# Side-chain substitutions in a minibinder against Cyclin-A2

Cyclin-A2 target sequence: LVTRDDSPMDMSVVEGEDKPVNVNEVPEYAAEIHAYLREMELKTRPKAGYMKKQPDITNSMRAILVDWLVEVGEEYKLQNETLYLAVNYIDRFLSSMSVLRGKLQLVGTAAMLLASKFEEIYPPEVAEFVYITDDTYTKKQVLRMEQLVLKVLSFDLAAPTIYQFLTQYFLHQSVSKQVESLSMYLGELSLVDSEPFLKYLPSQTAAAAYVLANNTVTGGSWPQSLVEMSGYSLEDLMPCVEDLHKMYLNATQHAQQSVREKYKGPKYHEVSSIQAPATLQLN

Starting 67-residue minibinder: MKAEQIIFEVLLEKVMRLAKQFLKYGTFTDEEKEEVAKSQFKHSSEENFEKALKELKELIEEHRKKQ

Backbone model:
Amino acid sequence: LVTRDDSPMDMSVVEGEDKPVNVNEVPEYAAEIHAYLREMELKTRPKAGYMKKQPDITNSMRAILVDWLVEVGEEYKLQNETLYLAVNYIDRFLSSMSVLRGKLQLVGTAAMLLASKFEEIYPPEVAEFVYITDDTYTKKQVLRMEQLVLKVLSFDLAAPTIYQFLTQYFLHQSVSKQVESLSMYLGELSLVDSEPFLKYLPSQTAAAAYVLANNTVTGGSWPQSLVEMSGYSLEDLMPCVEDLHKMYLNATQHAQQSVREKYKGPKYHEVSSIQAPATLQLN
Amino acid sequence: MKAEQIIFEVLLEKVMRLAKQFLKYGTFTDEEKEEVAKSQFKHSSEENFEKALKELKELIEEHRKKQ
Repeated sequence: LVTRDDSPMDMSVVEGEDKPVNVNEVPEYAAEIHAYLREMELKTRPKAGYMKKQPDITNSMRAILVDWLVEVGEEYKLQNETLYLAVNYIDRFLSSMSVLRGKLQLVGTAAMLLASKFEEIYPPEVAEFVYITDDTYTKKQVLRMEQLVLKVLSFDLAAPTIYQFLTQYFLHQSVSKQVESLSMYLGELSLVDSEPFLKYLPSQTAAAAYVLANNTVTGGSWPQSLVEMSGYSLEDLMPCVEDLHKMYLNATQHAQQSVREKYKGPKYHEVSSIQAPATLQLN
Repeated sequence: MKAEQIIFEVLLEKVMRLAKQFLKYGTFTDEEKEEVAKSQFKHSSEENFEKALKELKELIEEHRKKQ
């Protein structure tokens, strides 16, 4: 389905000084932008082991929530970045707030609403978010939870994401659309399973996803240009690459399938149908 | 310097969109608006931080005139 708009492609040319530029569209400053993202990802990092301290919710329940948010994003045609932001907000919220299982979807709904308001030009209305919960929560409850999430996050909403780092890597080292989409698929799969992926920084997971996707499609690896840009050697990335590979091999058996179904579509070049290599052959 | 200004301009656009959405529902106080600016622009220059606060205040005042 093609949606035509009178987007600012156009307006940005006319009034660049008066409108914020998209940092992902300024390649001449890529190194400085990367350094900024690396600094900021440390400041917006969830506590890797937080689920052990949650008395009423589990990693399995979180996986169900994230899988549902993937579906919500597809239903409302939200940017992938919005999903990554919402998951970051959820994990940071749960790092400090105990949540009963009956309220977990409320936290997720509020986080997705907040991420939409931050990232989307035309976010869905609050009523849409209420309706997608099948009216499990009232509009008042969603808005109050949104305010609480914002306060718990200390208003720090500009979290660097796997999506942002992948975009920077692609700008620095161009790849085929298949490698690009497969990298995005692997990054999004990692959102679903906080074990083991919460222990990796977004920059690490993005780099590992690039490595595995590039290897799967082309037989290549981690190019020297990205070693220099990112500061990660292939050896640095191997634990995350191995975890991603295990996840990729098992994706068809995973209890949650929304990411796989999303990436079966032509928009993403059907990359979720590409079979994972049985073994890693990396240089 | 230029990369820092570009990052600020992108962030300001997003924050202004967020503030407009929150004012639609009347869920933020003037104090909470200041907290948003402090959190979002804490790495910005003092000049850019003051610019962000000025724009947020103007948005709130414009919203009040429509009420």

The binder's first helix ran from a target patch around Val23 and Tyr29, past Phe118 and Lys117, to Glu125. Its second helix lay against the target loop bearing Phe155. All structures and outcomes described here came from computation, and none from experiment. Each round was built on and compared with the best design so far, called the reference.

## Round 1: tyrosine 25 to glutamate

Binder Tyr25, late in the first helix, hydrogen-bonded to target Glu125 and rested against Val126 and Lys139. With glutamate there, the design was predicted to bind far better and became the reference. Glu25 formed a salt bridge with target Lys117, which probably outweighed repulsion from nearby Glu146.

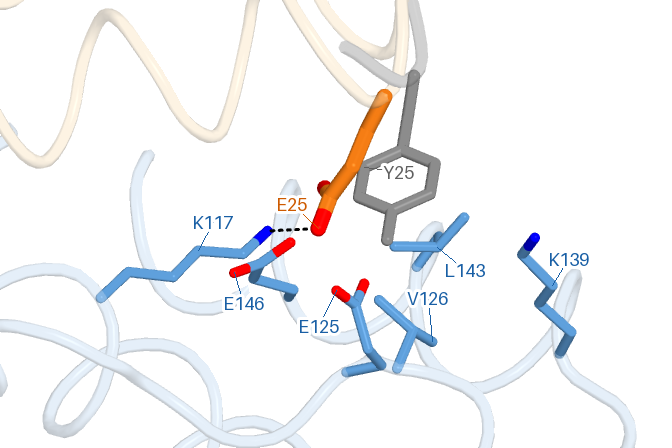
Tyrosine 25 (old side chain, gray) to glutamate (new, orange), with target residues in blue, including Lys117, Glu125 and Glu146. The close-ups each come from a single predicted structure, whose polar contacts are dashed; the discussion ignores those that don't recur across predictions.

## Round 2: phenylalanine 28 to asparagine, serine 39 to alanine

Phe28, in the binder's connecting loop, lay against target Gln147 and Leu150, while second-helix Ser39 touched target Phe155 and hydrogen-bonded to Asp156 and the Ser154 backbone. The pair was predicted to be advantageous and was carried forward. Asn28 only grazed the target, Ala39 sat against target Phe155 and Asp156, and binder Gln40 gained a hydrogen bond to the target's Leu157 backbone. Alanine may have let the helix settle closer, although neither substitution was tested alone.

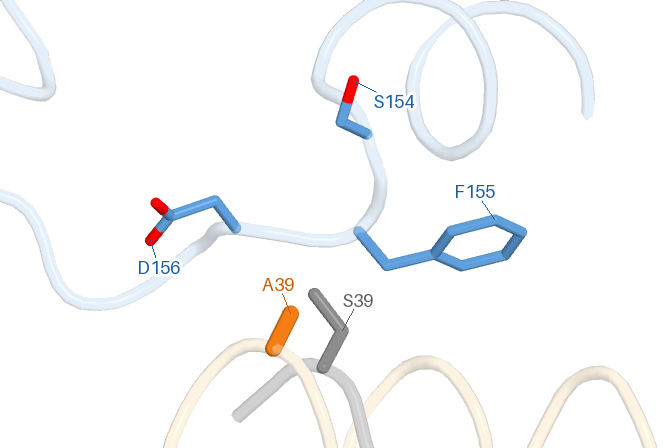
Serine 39 to alanine, beside target Ser154, Phe155 and Asp156.

## Round 3: glutamine 21 to leucine, histidine 43 to phenylalanine

First-helix Gln21 contacted target Lys117 and Pro123. Binder His43, beyond the second helix, touched target Met40 and hydrogen-bonded to Lys43. Replacing both was predicted to be severely damaging, and the reference stood. The variant could not be placed reliably on the target, so the loss of polar groups was only a possible explanation.

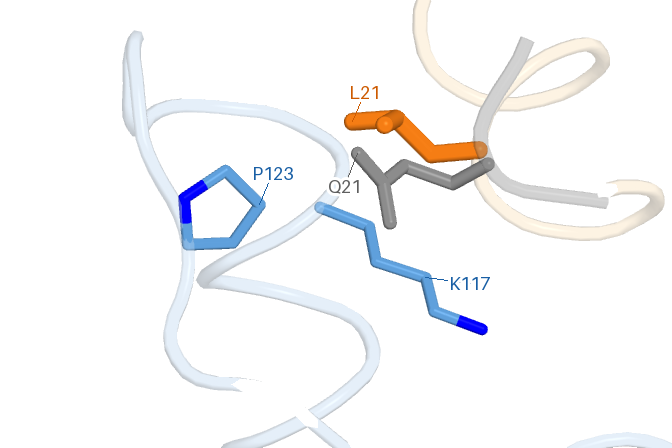
Glutamine 21 to leucine, with target Lys117 and Pro123.

## Round 4: arginine 17 to lysine

From the first helix, Arg17 hydrogen-bonded to the backbone of target Phe118, Glu119 and Glu120 and leaned on Ile121. The lysine variant was predicted to bind worse and was dropped. Lys17 kept the bonds to Glu119 and Glu120 but lost Phe118 and Ile121. Since the charge was unchanged, arginine's broad, flat guanidinium group probably suited this backbone better.

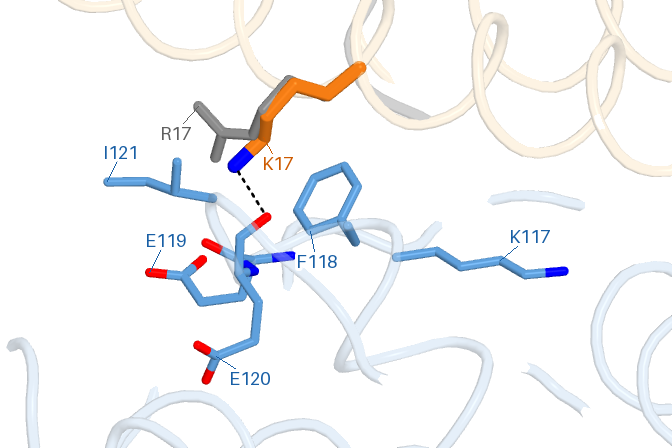
Arginine 17 to lysine, alongside target Lys117 through Ile121.

## Round 5: valine 10 to asparagine, threonine 27 to asparagine

First-helix Val10 rested on target Asn22 and Val23. Thr27, in the binder's loop, touched target Leu143 and bonded through its own backbone to Gln147. Predicted to bind better, this variant became the reference. Asn27 reproduced the threonine's contacts, whereas Asn10 added hydrogen bonds to the backbone of target Val21 and Val23. An amide pairing with exposed loop backbone was a plausible reason, but the two substitutions were not separated.

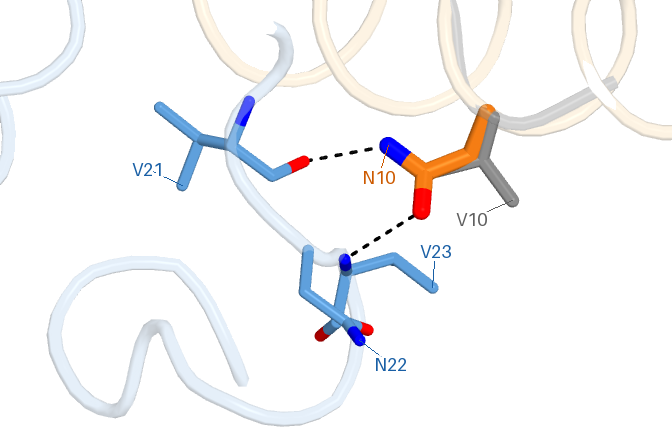
Valine 10 to asparagine, with target Val21, Asn22 and Val23.

## Round 6: arginine 17 to lysine, leucine 18 to valine

In the reference, binder Arg17 bonded to the backbone of target Glu119 and Glu120 and touched Ile121, while its neighbour Leu18 lay against target Lys117 and Phe118. The combination was predicted to bind far worse and was discarded. Val18 kept leucine's partners, and Lys17 bonded to the target backbone from Phe118 to Glu120 but left Ile121. Binder Asn10 also lost its bond to target Val23, suggesting a shift along the helix.

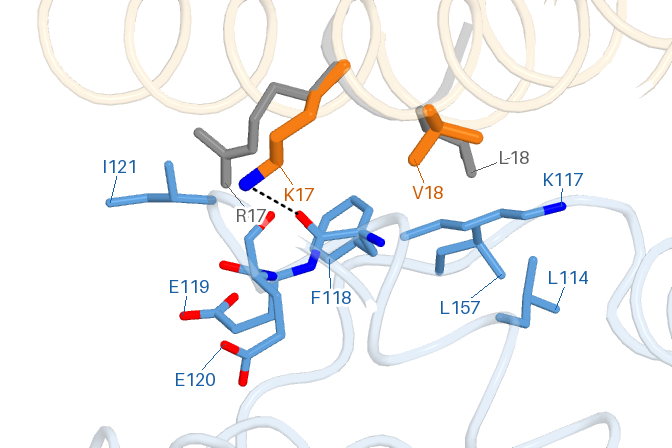
Arginine 17 to lysine and leucine 18 to valine, with target Leu114, Lys117 through Ile121, and Leu157.

## Round 7: leucine 18 to phenylalanine

Binder Leu18, against target Lys117 and Phe118, was next replaced alone. Phenylalanine was predicted to be highly damaging, so leucine stayed. The ring kept both contacts and also reached target Leu114 and Leu157, but binder Asn27 lost target Leu143 and binder Glu32 lost target Phe155. The extra bulk may have wedged other parts of the interface apart.

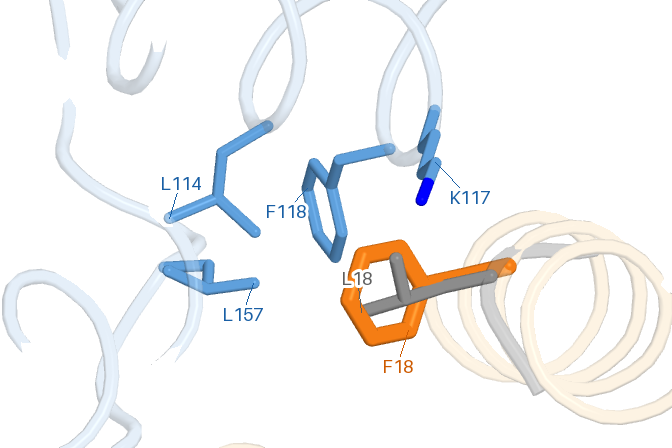
Leucine 18 to phenylalanine, among target Leu114, Lys117, Phe118 and Leu157.

## Round 8: lysine 2 to tyrosine, lysine 14 to leucine

In the first helix, Lys2 touched target Tyr29, and Lys14 lay on target Phe118 while forming a salt bridge with Glu119. The variant was predicted to bind much worse and was not kept. No dependable binding arrangement emerged. Leucine could not have maintained the salt bridge, a plausible cost, though the tyrosine may also have contributed.

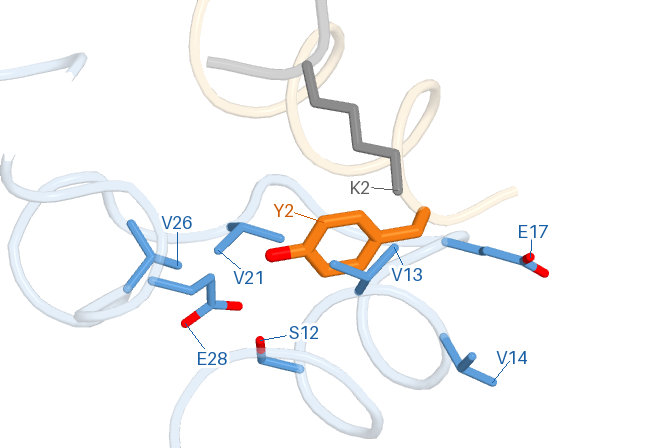
Lysine 2 to tyrosine, overlaid on the reference pose, with target residues including Val21, Val26 and Glu28.

## Round 9: valine 15 to alanine, valine 36 to histidine

First-helix Val15 only brushed target Phe118, whereas second-helix Val36 nestled against target Leu150 and Phe155. Together the substitutions were predicted to be strongly damaging, leaving the reference unchanged. Ala15 made no lasting target contact, and His36 retained Phe155 but lost Leu150. A polar ring may have fitted this hydrophobic patch poorly, but its effect could not be separated from the alanine's.

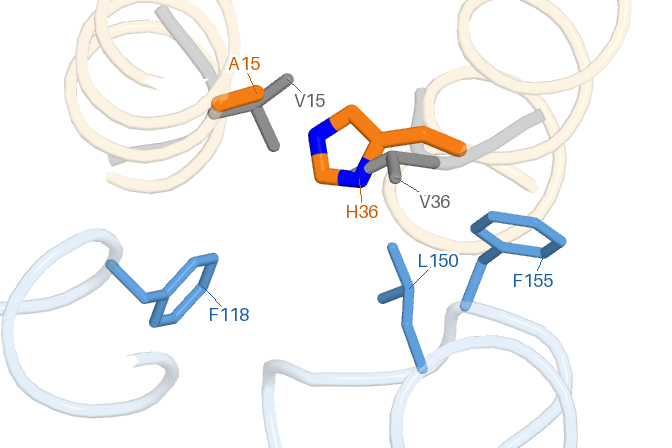
Valine 15 to alanine and valine 36 to histidine, with target Phe118, Leu150 and Phe155.

## Round 10: lysine 2 to methionine, alanine 3 to phenylalanine

At the binder's amino terminus, Lys2 and Ala3 both touched target Tyr29, and Ala3 also met target Glu32. This design was predicted to bind far worse and was set aside. Its position on the target was too uncertain for contacts to explain the result, although a ring in alanine's place might have caused crowding.

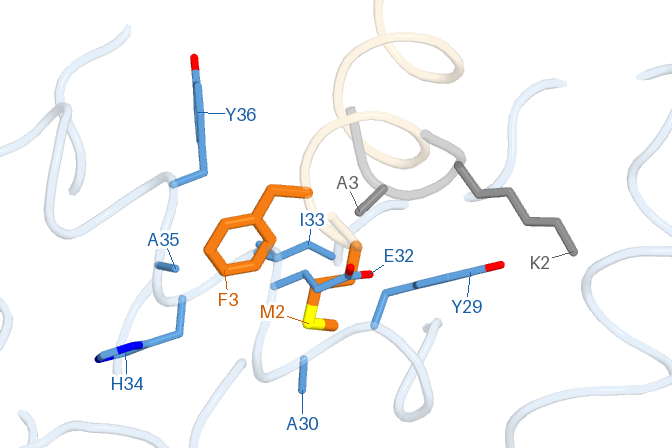
Lysine 2 to methionine and alanine 3 to phenylalanine, overlaid on the reference pose, near target Tyr29, Glu32, Ile33 and Tyr36.

## Round 11: leucine 18 to valine

Binder Leu18, contacting target Lys117 and Phe118, was shortened with Arg17 left in place. Valine was predicted to be tolerated, with little change, and the reference was retained. Val18 held the same partners, suggesting that a smaller aliphatic group sufficed. The loss in round 6 therefore probably arose from Lys17 or from the combination.

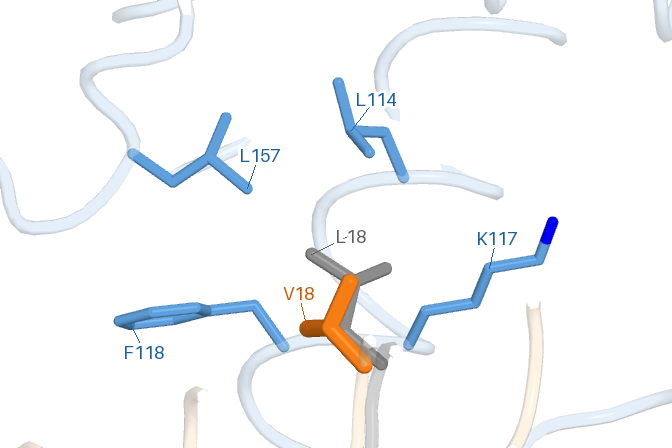
Leucine 18 to valine, among target Leu114, Lys117, Phe118 and Leu157.

## Round 12: leucine 11 to valine, alanine 39 to methionine

First-helix Leu11 touched target Phe118, and second-helix Ala39 touched target Phe155 and Asp156. The double substitution was predicted to be damaging and was not adopted. Val11 exchanged Phe118 for target Ala158, Met39 exchanged Asp156 for target Ser154, and binder Asn10 lost its bond to target Val21. Either lost packing on Phe118 or added bulk at position 39 could have been responsible.

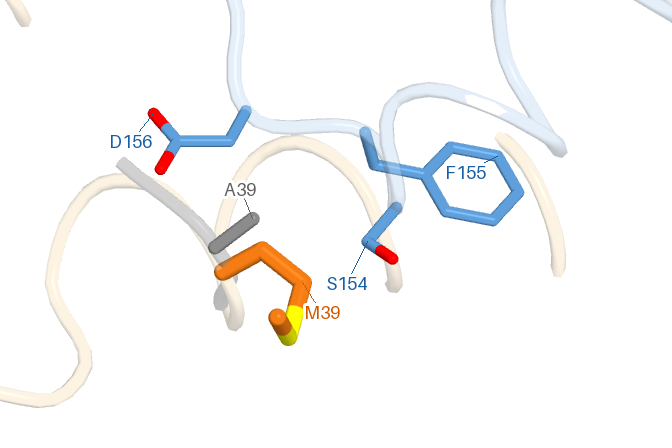
Alanine 39 to methionine, beside target Ser154, Phe155 and Asp156.

## Round 13: valine 36 to alanine

Binder Val36 spanned target Leu150 and Phe155. Trimmed to alanine, the design was predicted to bind far worse, so valine remained. Ala36 reached only Phe155, and distant binder Asn10 lost its bonds to the target backbone. Histidine had also lost Leu150, which suggested that this position needed a hydrophobic group shaped to meet both residues.

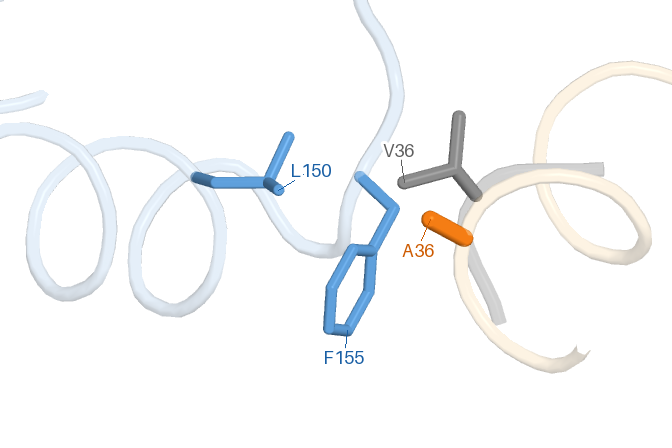
Valine 36 to alanine, with target Leu150 and Phe155.

## Round 14: glutamine 21 to histidine

Binder Gln21 lay against target Lys117 and Pro123. The histidine variant was predicted to bind about as well and did not displace the reference. His21 kept both contacts, although losses elsewhere included the salt bridge from binder Lys24 to target Glu125. Another polar side chain of similar size could apparently fill glutamine's role.

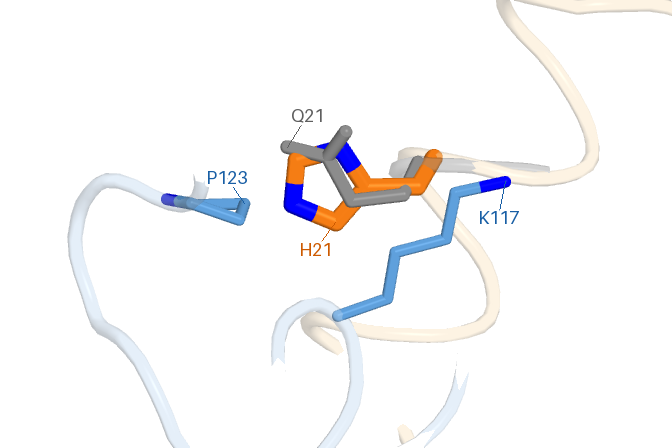
Glutamine 21 to histidine, with target Lys117 and Pro123.

## Round 15: alanine 39 to asparagine, glutamine 40 to tyrosine

In the second helix, Ala39 sat against target Phe155 and Asp156, and Gln40 hydrogen-bonded to the backbone of target Phe155, Leu157 and Ala158. The pair was predicted to be very damaging and was rejected. Asn39 bonded to the target's Ser154 backbone. Tyr40 reached target Phe118 but kept only the Leu157 bond, and binder Asn10 lost its bonds to the target backbone. Disruption of the glutamine's network was a likely cause, though it was not isolated.

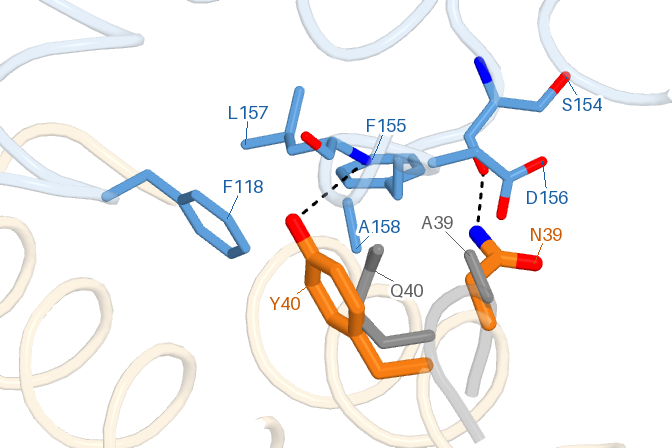
Alanine 39 to asparagine and glutamine 40 to tyrosine, with target Phe118 and Ser154 through Ala158.

## The final design

The round 5 design was the best overall and was predicted to bind far better than the start. It carried Asn10, Glu25, Asn27, Asn28 and Ala39.

Final sequence: MKAEQIIFENLLEKVMRLAKQFLKEGNNTDEEKEEVAKAQFKHSSEENFEKALKELKELIEEHRKKQ

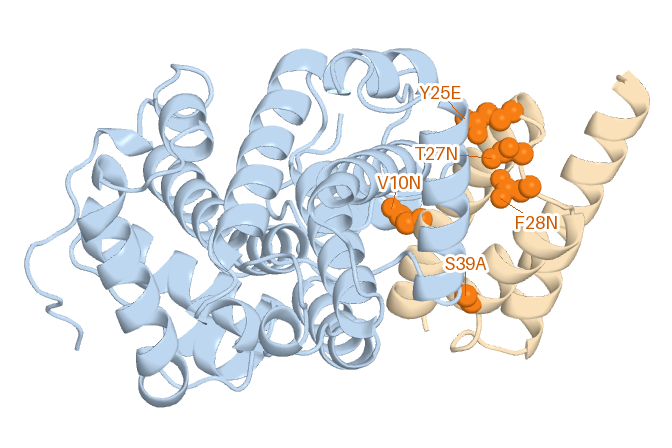
The final complex, with Cyclin-A2 in pale blue, the binder in pale orange and the substituted side chains as orange spheres.

## What the predictions favored

The predictions favored polar binder side chains that paired with the target's backbone: Arg17 and, on evidence from paired substitutions, Asn10 and Gln40. Glu25 facing target Lys117 gave the clearest gain, and binder Lys14 supplied another salt bridge, to target Glu119.

Hydrophobic positions appeared to need the appropriate size: valine at 36 against target Leu150 and Phe155, and leucine or valine at 18. Position 21 accepted glutamine or histidine, and the best design kept a small alanine at 39.

The clearest choices to avoid were lysine at 17, phenylalanine at 18 and alanine at 36. Bulky groups at 3, 39 or 40 and replacement of Leu11, Lys14 or His43 were also disfavored, but only in pairs, so their individual costs remained uncertain.